# Antibody substitutions against an HMA domain-containing protein

The target is an HMA domain-containing protein from Acidobacteriaceae: MFRRKFLQLATLASAGALAPMDALATVKTATYHVKGFSCITCATGLDTMLAKEKGIQSSKSTYPEGLVKVAYDPKQTNERSIVAFITDLGFTVDSNPA

The starting antibody Fv, numbered sequentially along each chain, is: VH: QVQLVQSGAEVKKPGASVKVSCKASGYTFTRYQISWVRQAPGQGLEWMGVILIDGVLLYAQKLQGRVTMTTDTSTSTAYMELRSLRSDDTAVYYCARDLSRPADVWGQGTTVTVSS VL: DIQMTQSPSSLSASVGDRVTITCRASEDISDGLSWYQQKPGKAPKLLIYAADNLQTGVPSRFSGSGSGTDFTLTISSLQPEDFATYYCQQLYSPYTFGQGTKLEIK

Computed backbone of the complex, before any changes:
């Protein structure tokens, strides 16, 4: 277990890449504008939680902008389920993503 | 009802260590971060660090090297250990639940007294 | 570290007064600011998150405003139960609290 002085935990967790190109023939991406990003570690926390959910290949959230980009397998999940998960964590997802 | 229940008060000598527990109930423990905040007598709040279940996200720079934060998911419990205690570590230590809302639920506090 | 300076350090006000407390950050923190209320002998309680979002269960007389470096907590009509110390906290970069504002009811 190692410690971090700033929010670059995603770098060591291989954050940044949403999904491998060749393996993603069936993978979809969605981008959400999320309100309620109240802290820098909230973005890292959301990405960590999303990455553990069934059908999620990767997630990249940005603070303070609140942009959440999710790569998912449509055979295993869908946008309604993804939005419900984000909302259950206490974030608000805009009905009309930018 | 969402609760964080902390371990009881501690009296320590300088140079010792203290480990405070924070047991969560009423929510899915693995879906939230735990922050630790302390407050010396008559003073303001001081943030100490934040942990997610799989590792520490941040420590306060002033405490680097003396503090360890851990979790035990089987008991839904977070721990904060502060080593090499000094008299100015005397404080009430709080745990708080974080994610979309910072510190939306707080533990009752654990008084740690460091006296020679 | 980002310094958070609250003003005033203390104040006295009467029931029904409009009260404002300010918090200034040493750097631009966007809207990464929360407000907490703490009563003697108790844990703090979240009032406002992300500068201007009211936490569930907090009375609507509380409001927050600001972005960047200057932030304000407003109590529109002070009640006896609002006697407390109020803290701001920045959550933009390794977190820091303001020094607190003690509000006494006349």
């Amino acid at each position: 277990m190692f410690r971090r002085k700033f929010l670059q935990l995603a770098t060591l967790a291989s954050a940044g890449a949403l999904a491998p190109m060749d393996a993603l023939a069936t993978v979809k991406t969605a981008t959400y504008h999320v309100k309620g990003f109240s802290c820098i570690t909230c973005a890292t926390g959301l990405d960590t939680m999303l990455a553990k959910e069934k059908g999620i290949q990767s997630s990249k959230s940005t603070y303070p902008e609140g942009l959440v980009k999710v790569a998912y397998d449509p055979k295993q999940t869908n946008e309604r389920s993804i939005v419900a998960f984000i909302t259950d964590l206490g974030f608000t997802v805009d009905s009309n993503p930018a | 009802q969402v609760q964080l229940v902390q371990s009881g008060a501690e009296v320590k000598k300088p140079g010792a260590s203290v480990k405070v527990s924070c047991k969560a109930s009423g929510y899915t423990f693995t879906r939230y971060q735990i922050s630790w905040v302390r407050q010396a007598p008559g003073q303001g709040l001081e943030w100490m660090g934040v942990i997610l279940i799989d590792g520490v996200l941040l420590y306060a720079q002033k405490l680097q090297g003396r503090v360890t934060m851990t979790t035990d998911t089987s008991t839904s419990t977070a721990y904060m250990e502060l080593r090499s205690l000094r008299s100015d570590d005397t404080a009430v230590y709080y745990c708080a639940r974080d994610l979309s809302r910072p510190a939306d639920v707080w533990g009752q506090g654990t008084t740690v007294t460091v006296s020679s | 570290d980002i310094q958070m300076t609250q003003s005033p350090s203390s104040l006295s006000a009467s029931v029904g007064d409009r009260v404002t407390i300010t918090c200034r950050a040493s750097e631009d923190i966007s809207d990464g600011l929360s407000w907490y209320q703490q009563k003697p002998g108790k844990a703090p309680k979240l009032l406002i998150y992300a500068a201007d979002n009211l936490q569930t269960g907090v009375p609507s007389r509380f409001s927050g405003s600001g972005s960047g470096t200057d932030f304000t907590l407003t109590i529109s009509s002070l009640q006896p139960e609002d006697f407390a110390t109020y803290y701001c906290q920045q959550l933009y970069s390794p977190y820091t609290f303001g020094q607190g504002t003690k509000l006494e009811i006349k």

All structures and outcomes here are computed rather than measured, so real binding may differ.

## 1. What does heavy-chain P102D + light-chain G32N do?

Heavy-chain Pro102, in CDR-H3, packs against target Ser38, while light-chain Gly32 grazes target Ser38 and Tyr63. Predicted affinity falls sharply, and no reliable pose emerges. Proline restrains a loop and glycine fits tight spaces, so either loss could be responsible.

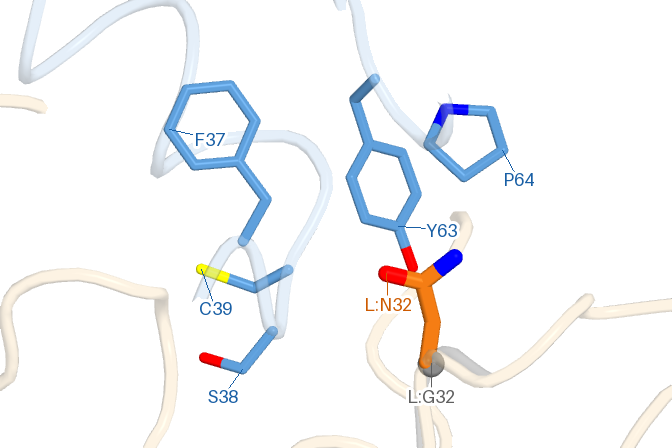
Light-chain G32N near target Ser38 and Tyr63, with the old side chain gray, the new one orange and target residues blue. Each close-up shows one of several predicted models, with close polar atoms joined by dashes; the description keeps to bonds found in a majority of the models.

## 2. How does heavy-chain L52H + P102Y fare?

Leu52, in CDR-H2, rests on target Thr48 and Met49, and Pro102 on target Ser38. The variant is predicted to bind far more weakly, with no dependable placement. Polar histidine may suit that helix surface poorly, or tyrosine may distort CDR-H3.

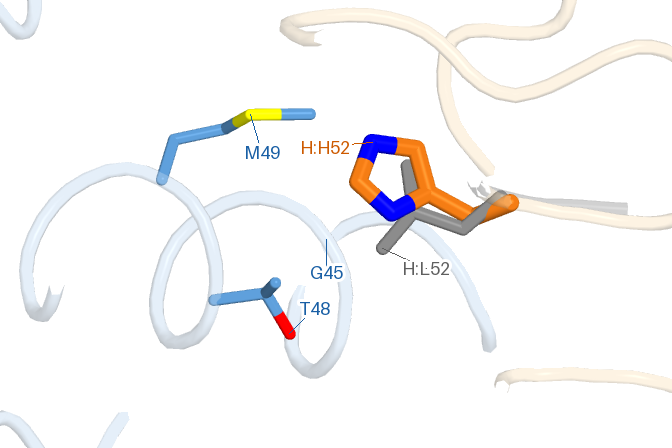
Heavy-chain L52H with target Gly45, Thr48 and Met49.

## 3. What follows from heavy-chain L52I + L58F + S100N?

Leu52 packs on target Thr48 and Met49, and Leu58 on target Thr41. Ser100 lies against target Gly90 and Phe91, hydrogen-bonding to target Ser38 and the backbones of Leu89 and Gly90.

Predicted affinity rises, and this becomes the working design. Ile52 keeps the Thr48 contact, Phe58 covers Thr41, and Asn100 retains serine's contacts except the Leu89 bond. Reshaped hydrophobic side chains may fit the helix better, though no substitution is tested alone.

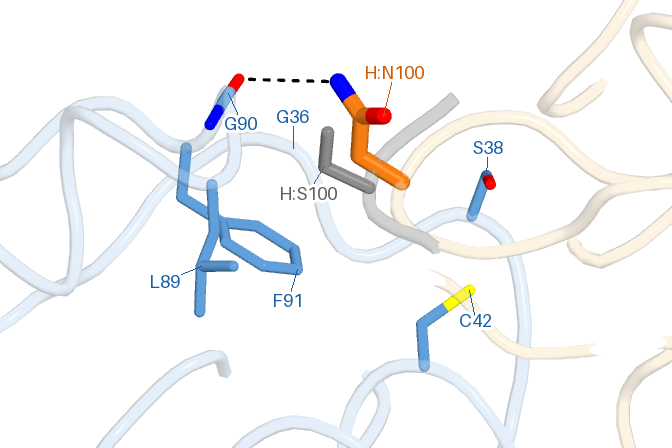
Heavy-chain S100N with target Ser38, Leu89, Gly90 and Phe91.

## 4. What happens with heavy-chain L57A + P102V?

Leu57 now has no stable target contact, and Pro102 only brushes target Ser38. The pair is predicted to diminish binding greatly and yields no trustworthy pose. Proline is again a suspect, perhaps because its ring shapes the loop.

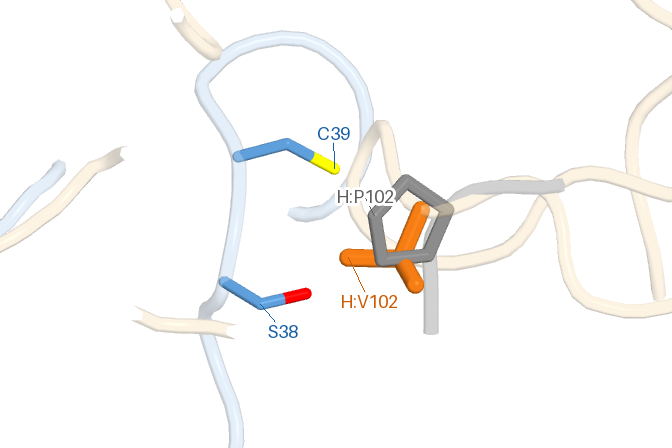
Heavy-chain P102V with target Ser38 and Cys39.

## 5. What about heavy-chain Q33N + light-chain I29S + Y49N?

Heavy-chain Gln33 packs on target Thr41. Light-chain Ile29 and Tyr49 lightly touch target Tyr63 and Ser38, respectively.

Predicted affinity falls. Asn33 only skims Thr41 and its neighbors, the other new residues remain marginal, and light-chain Pro94 and Tyr95 stop packing on target Ile40. Asparagine may be too short, or losing Ile29 may loosen CDR-L1.

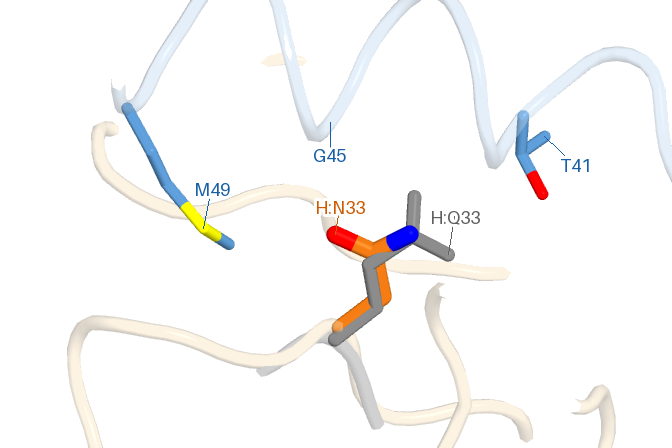
Heavy-chain Q33N with target Thr41, Gly45 and Met49.

## 6. What does heavy-chain R31Q change?

Arg31, in CDR-H1, lies across target Phe85 and Leu89. The variant is predicted to bind more weakly. Gln31 reaches Leu89 but no longer packs on Phe85, suggesting that arginine's long side chain is useful for covering this hydrophobic patch.

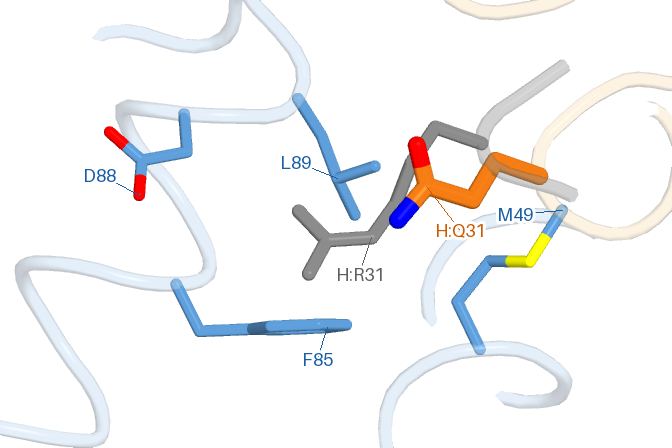
Heavy-chain R31Q with target Phe85, Asp88 and Leu89.

## 7. How does heavy-chain Q33R + P102I + light-chain Y49F fare?

Heavy-chain Gln33 sits against target Thr41, while heavy-chain Pro102 and light-chain Tyr49 graze target Ser38. Predicted affinity falls steeply, leaving the pose uncertain. Arginine could crowd Thr41, but the missing proline is an equally plausible cause.

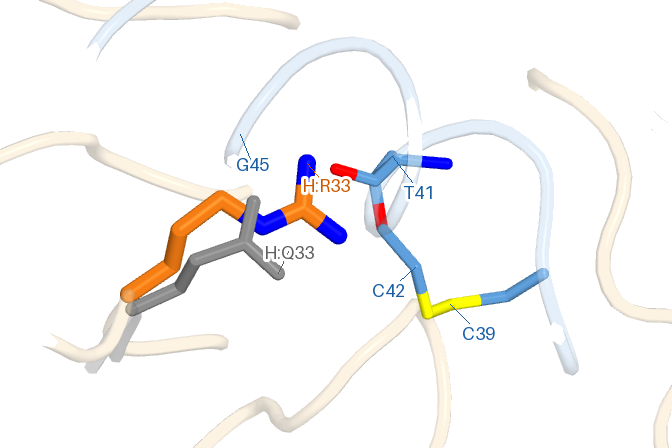
Heavy-chain Q33R with target Cys39, Thr41 and Cys42.

## 8. What comes of heavy-chain R101T + P102N?

Both original CDR-H3 residues make only glancing contact with target Ser38. The variant is predicted to bind much more weakly and has no reliable pose. Such light contacts do not explain the loss, which may instead reflect altered loop shape.

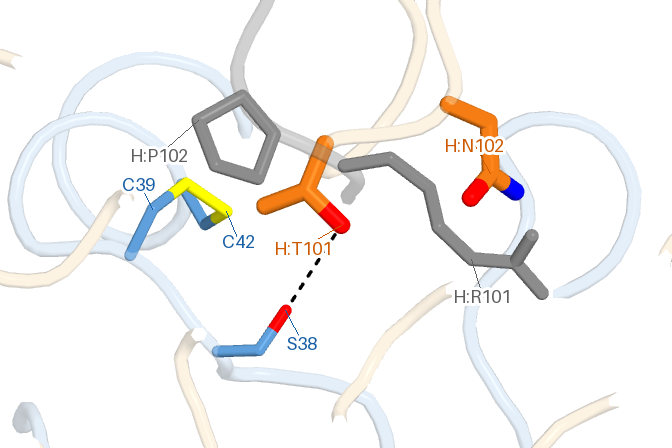
Heavy-chain R101T + P102N with target Ser38, Cys39 and Cys42.

## 9. What does heavy-chain I52T + R101W + light-chain Y92V do?

Heavy-chain Ile52 packs on target Thr48, and heavy-chain Arg101 brushes target Ser38. Light-chain Tyr92 rests on target Tyr63 and Pro64.

The combination is predicted to diminish binding severely, with no credible pose. Two packing residues shrink while a bulky ring enters CDR-H3, and any of these could contribute.

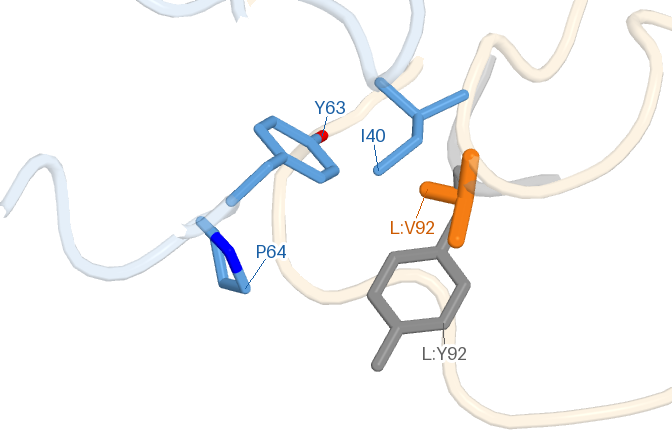
Light-chain Y92V with target Ile40, Tyr63 and Pro64.

## 10. What about heavy-chain L57S + light-chain L91R + Y95L?

Heavy-chain Leu57 makes no lasting contact. Light-chain Leu91 packs on target Cys39 and forms a backbone hydrogen bond with target Ile40. Light-chain Tyr95 packs on Ile40 and hydrogen-bonds to target Thr41.

Predicted affinity is about unchanged, so the working design stays. Arg91 preserves leucine's contacts, while Ser57 and Leu95 have no steady ones. Tyr95 may be dispensable, although opposing effects could cancel.

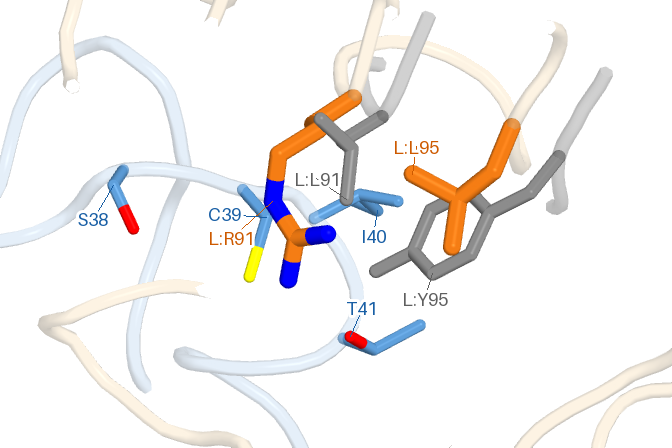
Light-chain L91R + Y95L with target Cys39, Ile40 and Thr41.

## 11. What follows from heavy-chain Y32K + light-chain D31E?

Heavy-chain Tyr32 skims target Met49, and light-chain Asp31 skims target Tyr63. The pair is predicted to boost binding and is carried forward. Lys32 grazes target Met49 and Leu89, Glu31 has no stable contact, and heavy-chain Pro102 packs on target Ser38 again. These small shifts offer no clear explanation.

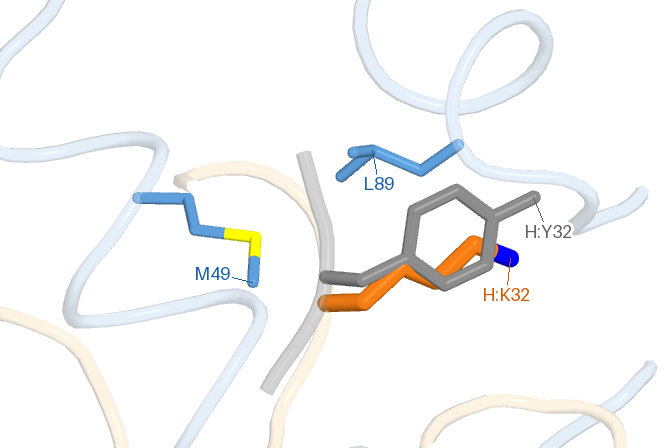
Heavy-chain Y32K with target Met49 and Leu89.

## 12. What does heavy-chain L57H change?

Leu57, in CDR-H2, has no persistent contact with the target. Predicted affinity rises, and histidine joins the working design.

His57 makes no steady contact either, but heavy-chain Val50 now packs on target Thr41 and heavy-chain Ile53 on target Thr48. Heavy-chain Gln33 loses a hydrogen bond to Thr41's backbone. The benefit is probably indirect, through the seating of CDR-H2.

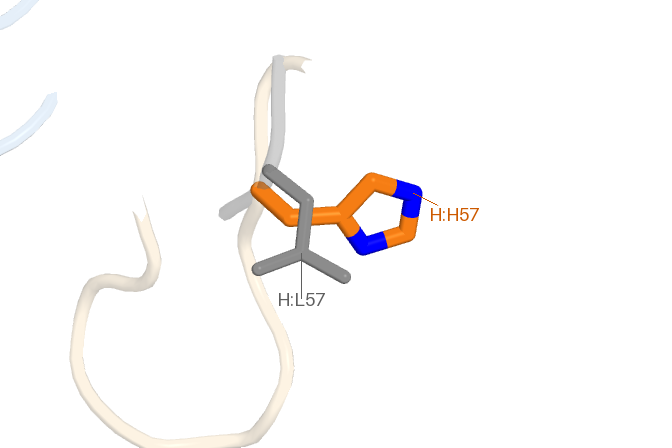
Heavy-chain L57H, with no target residue close enough to be drawn.

## 13. How does light-chain Y92L fare?

Tyr92, in CDR-L3, spans target Tyr63 and Pro64. The variant is predicted to bind more weakly. Leu92 keeps Tyr63 but loses Pro64. Aromatic rings stack well against proline, which may explain the preference for tyrosine.

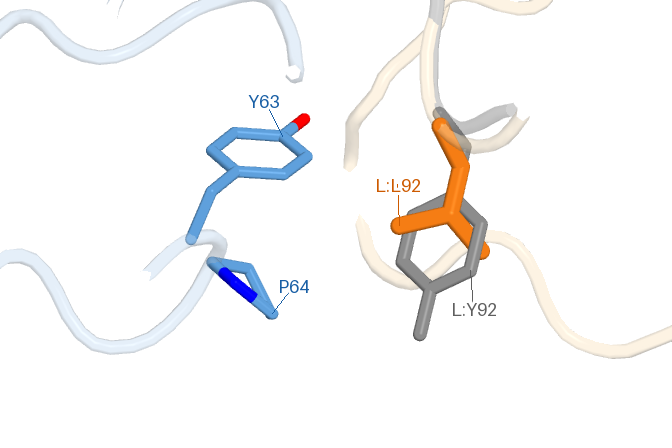
Light-chain Y92L with target Tyr63 and Pro64.

## 14. What happens with heavy-chain D98E + light-chain Y95A?

Heavy-chain Asp98 has no stable target contact. Light-chain Tyr95 packs on target Ile40 and Thr41 and hydrogen-bonds to the latter.

The variant is predicted to bind more tightly and becomes the working design. Ala95 gives up those contacts, while Glu98 just reaches target Cys39, Thr41 and Cys42. Removing the ring may make room for the longer glutamate, but their contributions cannot be separated.

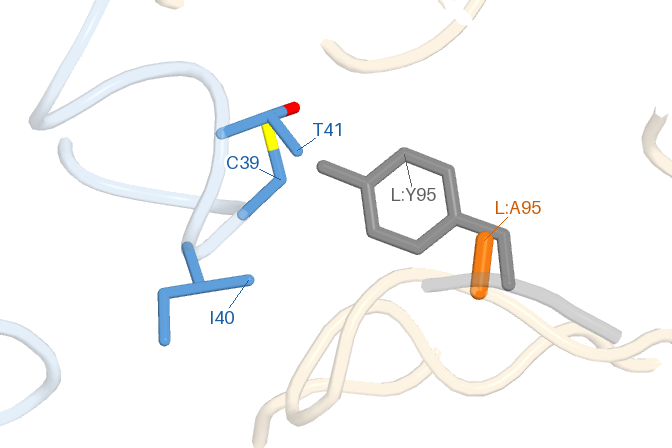
Light-chain Y95A with target Cys39, Ile40 and Thr41.

## 15. What does light-chain L91R do alone?

Leu91 packs on target Cys39, with its backbone bonded to that of target Ile40. Predicted affinity falls.

Arg91 keeps both contacts, but heavy-chain Leu99 stops packing on target Cys42, and heavy-chain Gln33 shifts its hydrogen bond to target Thr41's backbone. A long, charged side chain may disturb its neighbors, a cost possibly masked or absent in trial 10's different setting.

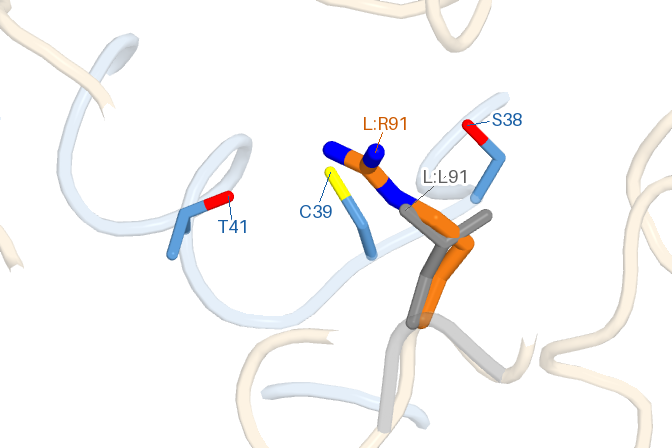
Light-chain L91R with target Ser38, Cys39 and Thr41.

## 16. What about light-chain L91F?

Leu91 still holds target Cys39 and Ile40. Phenylalanine is predicted to diminish binding. It preserves the packing and the backbone bond, so contacts do not explain the result, though a rigid ring may fit less comfortably.

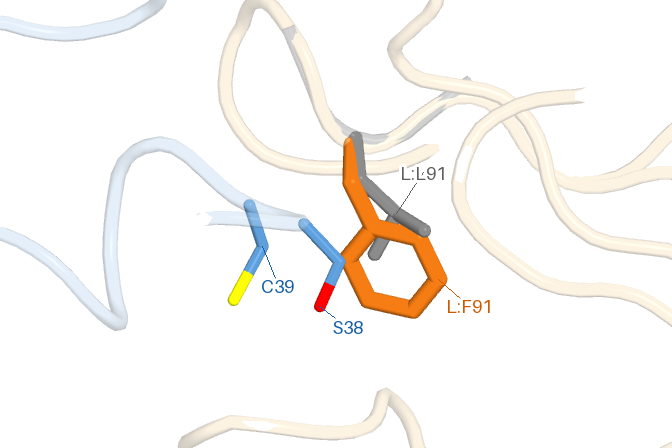
Light-chain L91F with target Ser38 and Cys39.

## What does this target want from a binder?

The best design comes from trial 14 and is predicted to bind far more tightly than the start. It carries heavy-chain Y32K + L52I + L57H + L58F + D98E + S100N and light-chain D31E + Y95A.

Its sequence is: VH: QVQLVQSGAEVKKPGASVKVSCKASGYTFTRKQISWVRQAPGQGLEWMGVIIIDGVHFYAQKLQGRVTMTTDTSTSTAYMELRSLRSDDTAVYYCARELNRPADVWGQGTTVTVSS VL: DIQMTQSPSSLSASVGDRVTITCRASEDISEGLSWYQQKPGKAPKLLIYAADNLQTGVPSRFSGSGSGTDFTLTISSLQPEDFATYYCQQLYSPATFGQGTKLEIK

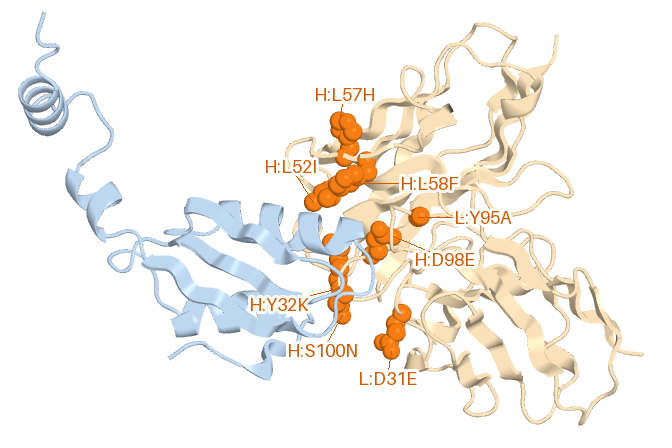
The final complex, with the target pale blue, the binder pale orange and side chains that differ from the start as orange spheres.

The predictions favor hydrophobic cover for the target helix around Thr41 to Met49, supplied by heavy-chain Val50, Ile52, Ile53, Val56, Phe58 and Leu99. Polar heavy-chain residues complete the fit: Gln33 hydrogen-bonds to target Thr41, Asn100 to target Ser38 and Gly90, and Asp54 forms a salt bridge with target Lys52. Long heavy-chain Arg31 is preferred over glutamine against target Phe85 and Leu89, and histidine over leucine at heavy-chain position 57.

On the light chain, the predictions favor leucine at 91 beside target Cys39 and an aromatic residue at 92 against target Tyr63 and Pro64. Position 95 can be small, at least alongside heavy-chain Glu98.

They weigh against larger side chains at light-chain 91, smaller ones at light-chain 92, and replacing heavy-chain Pro102. Every variant lacking that proline is predicted to bind far more weakly, although each also carries other substitutions.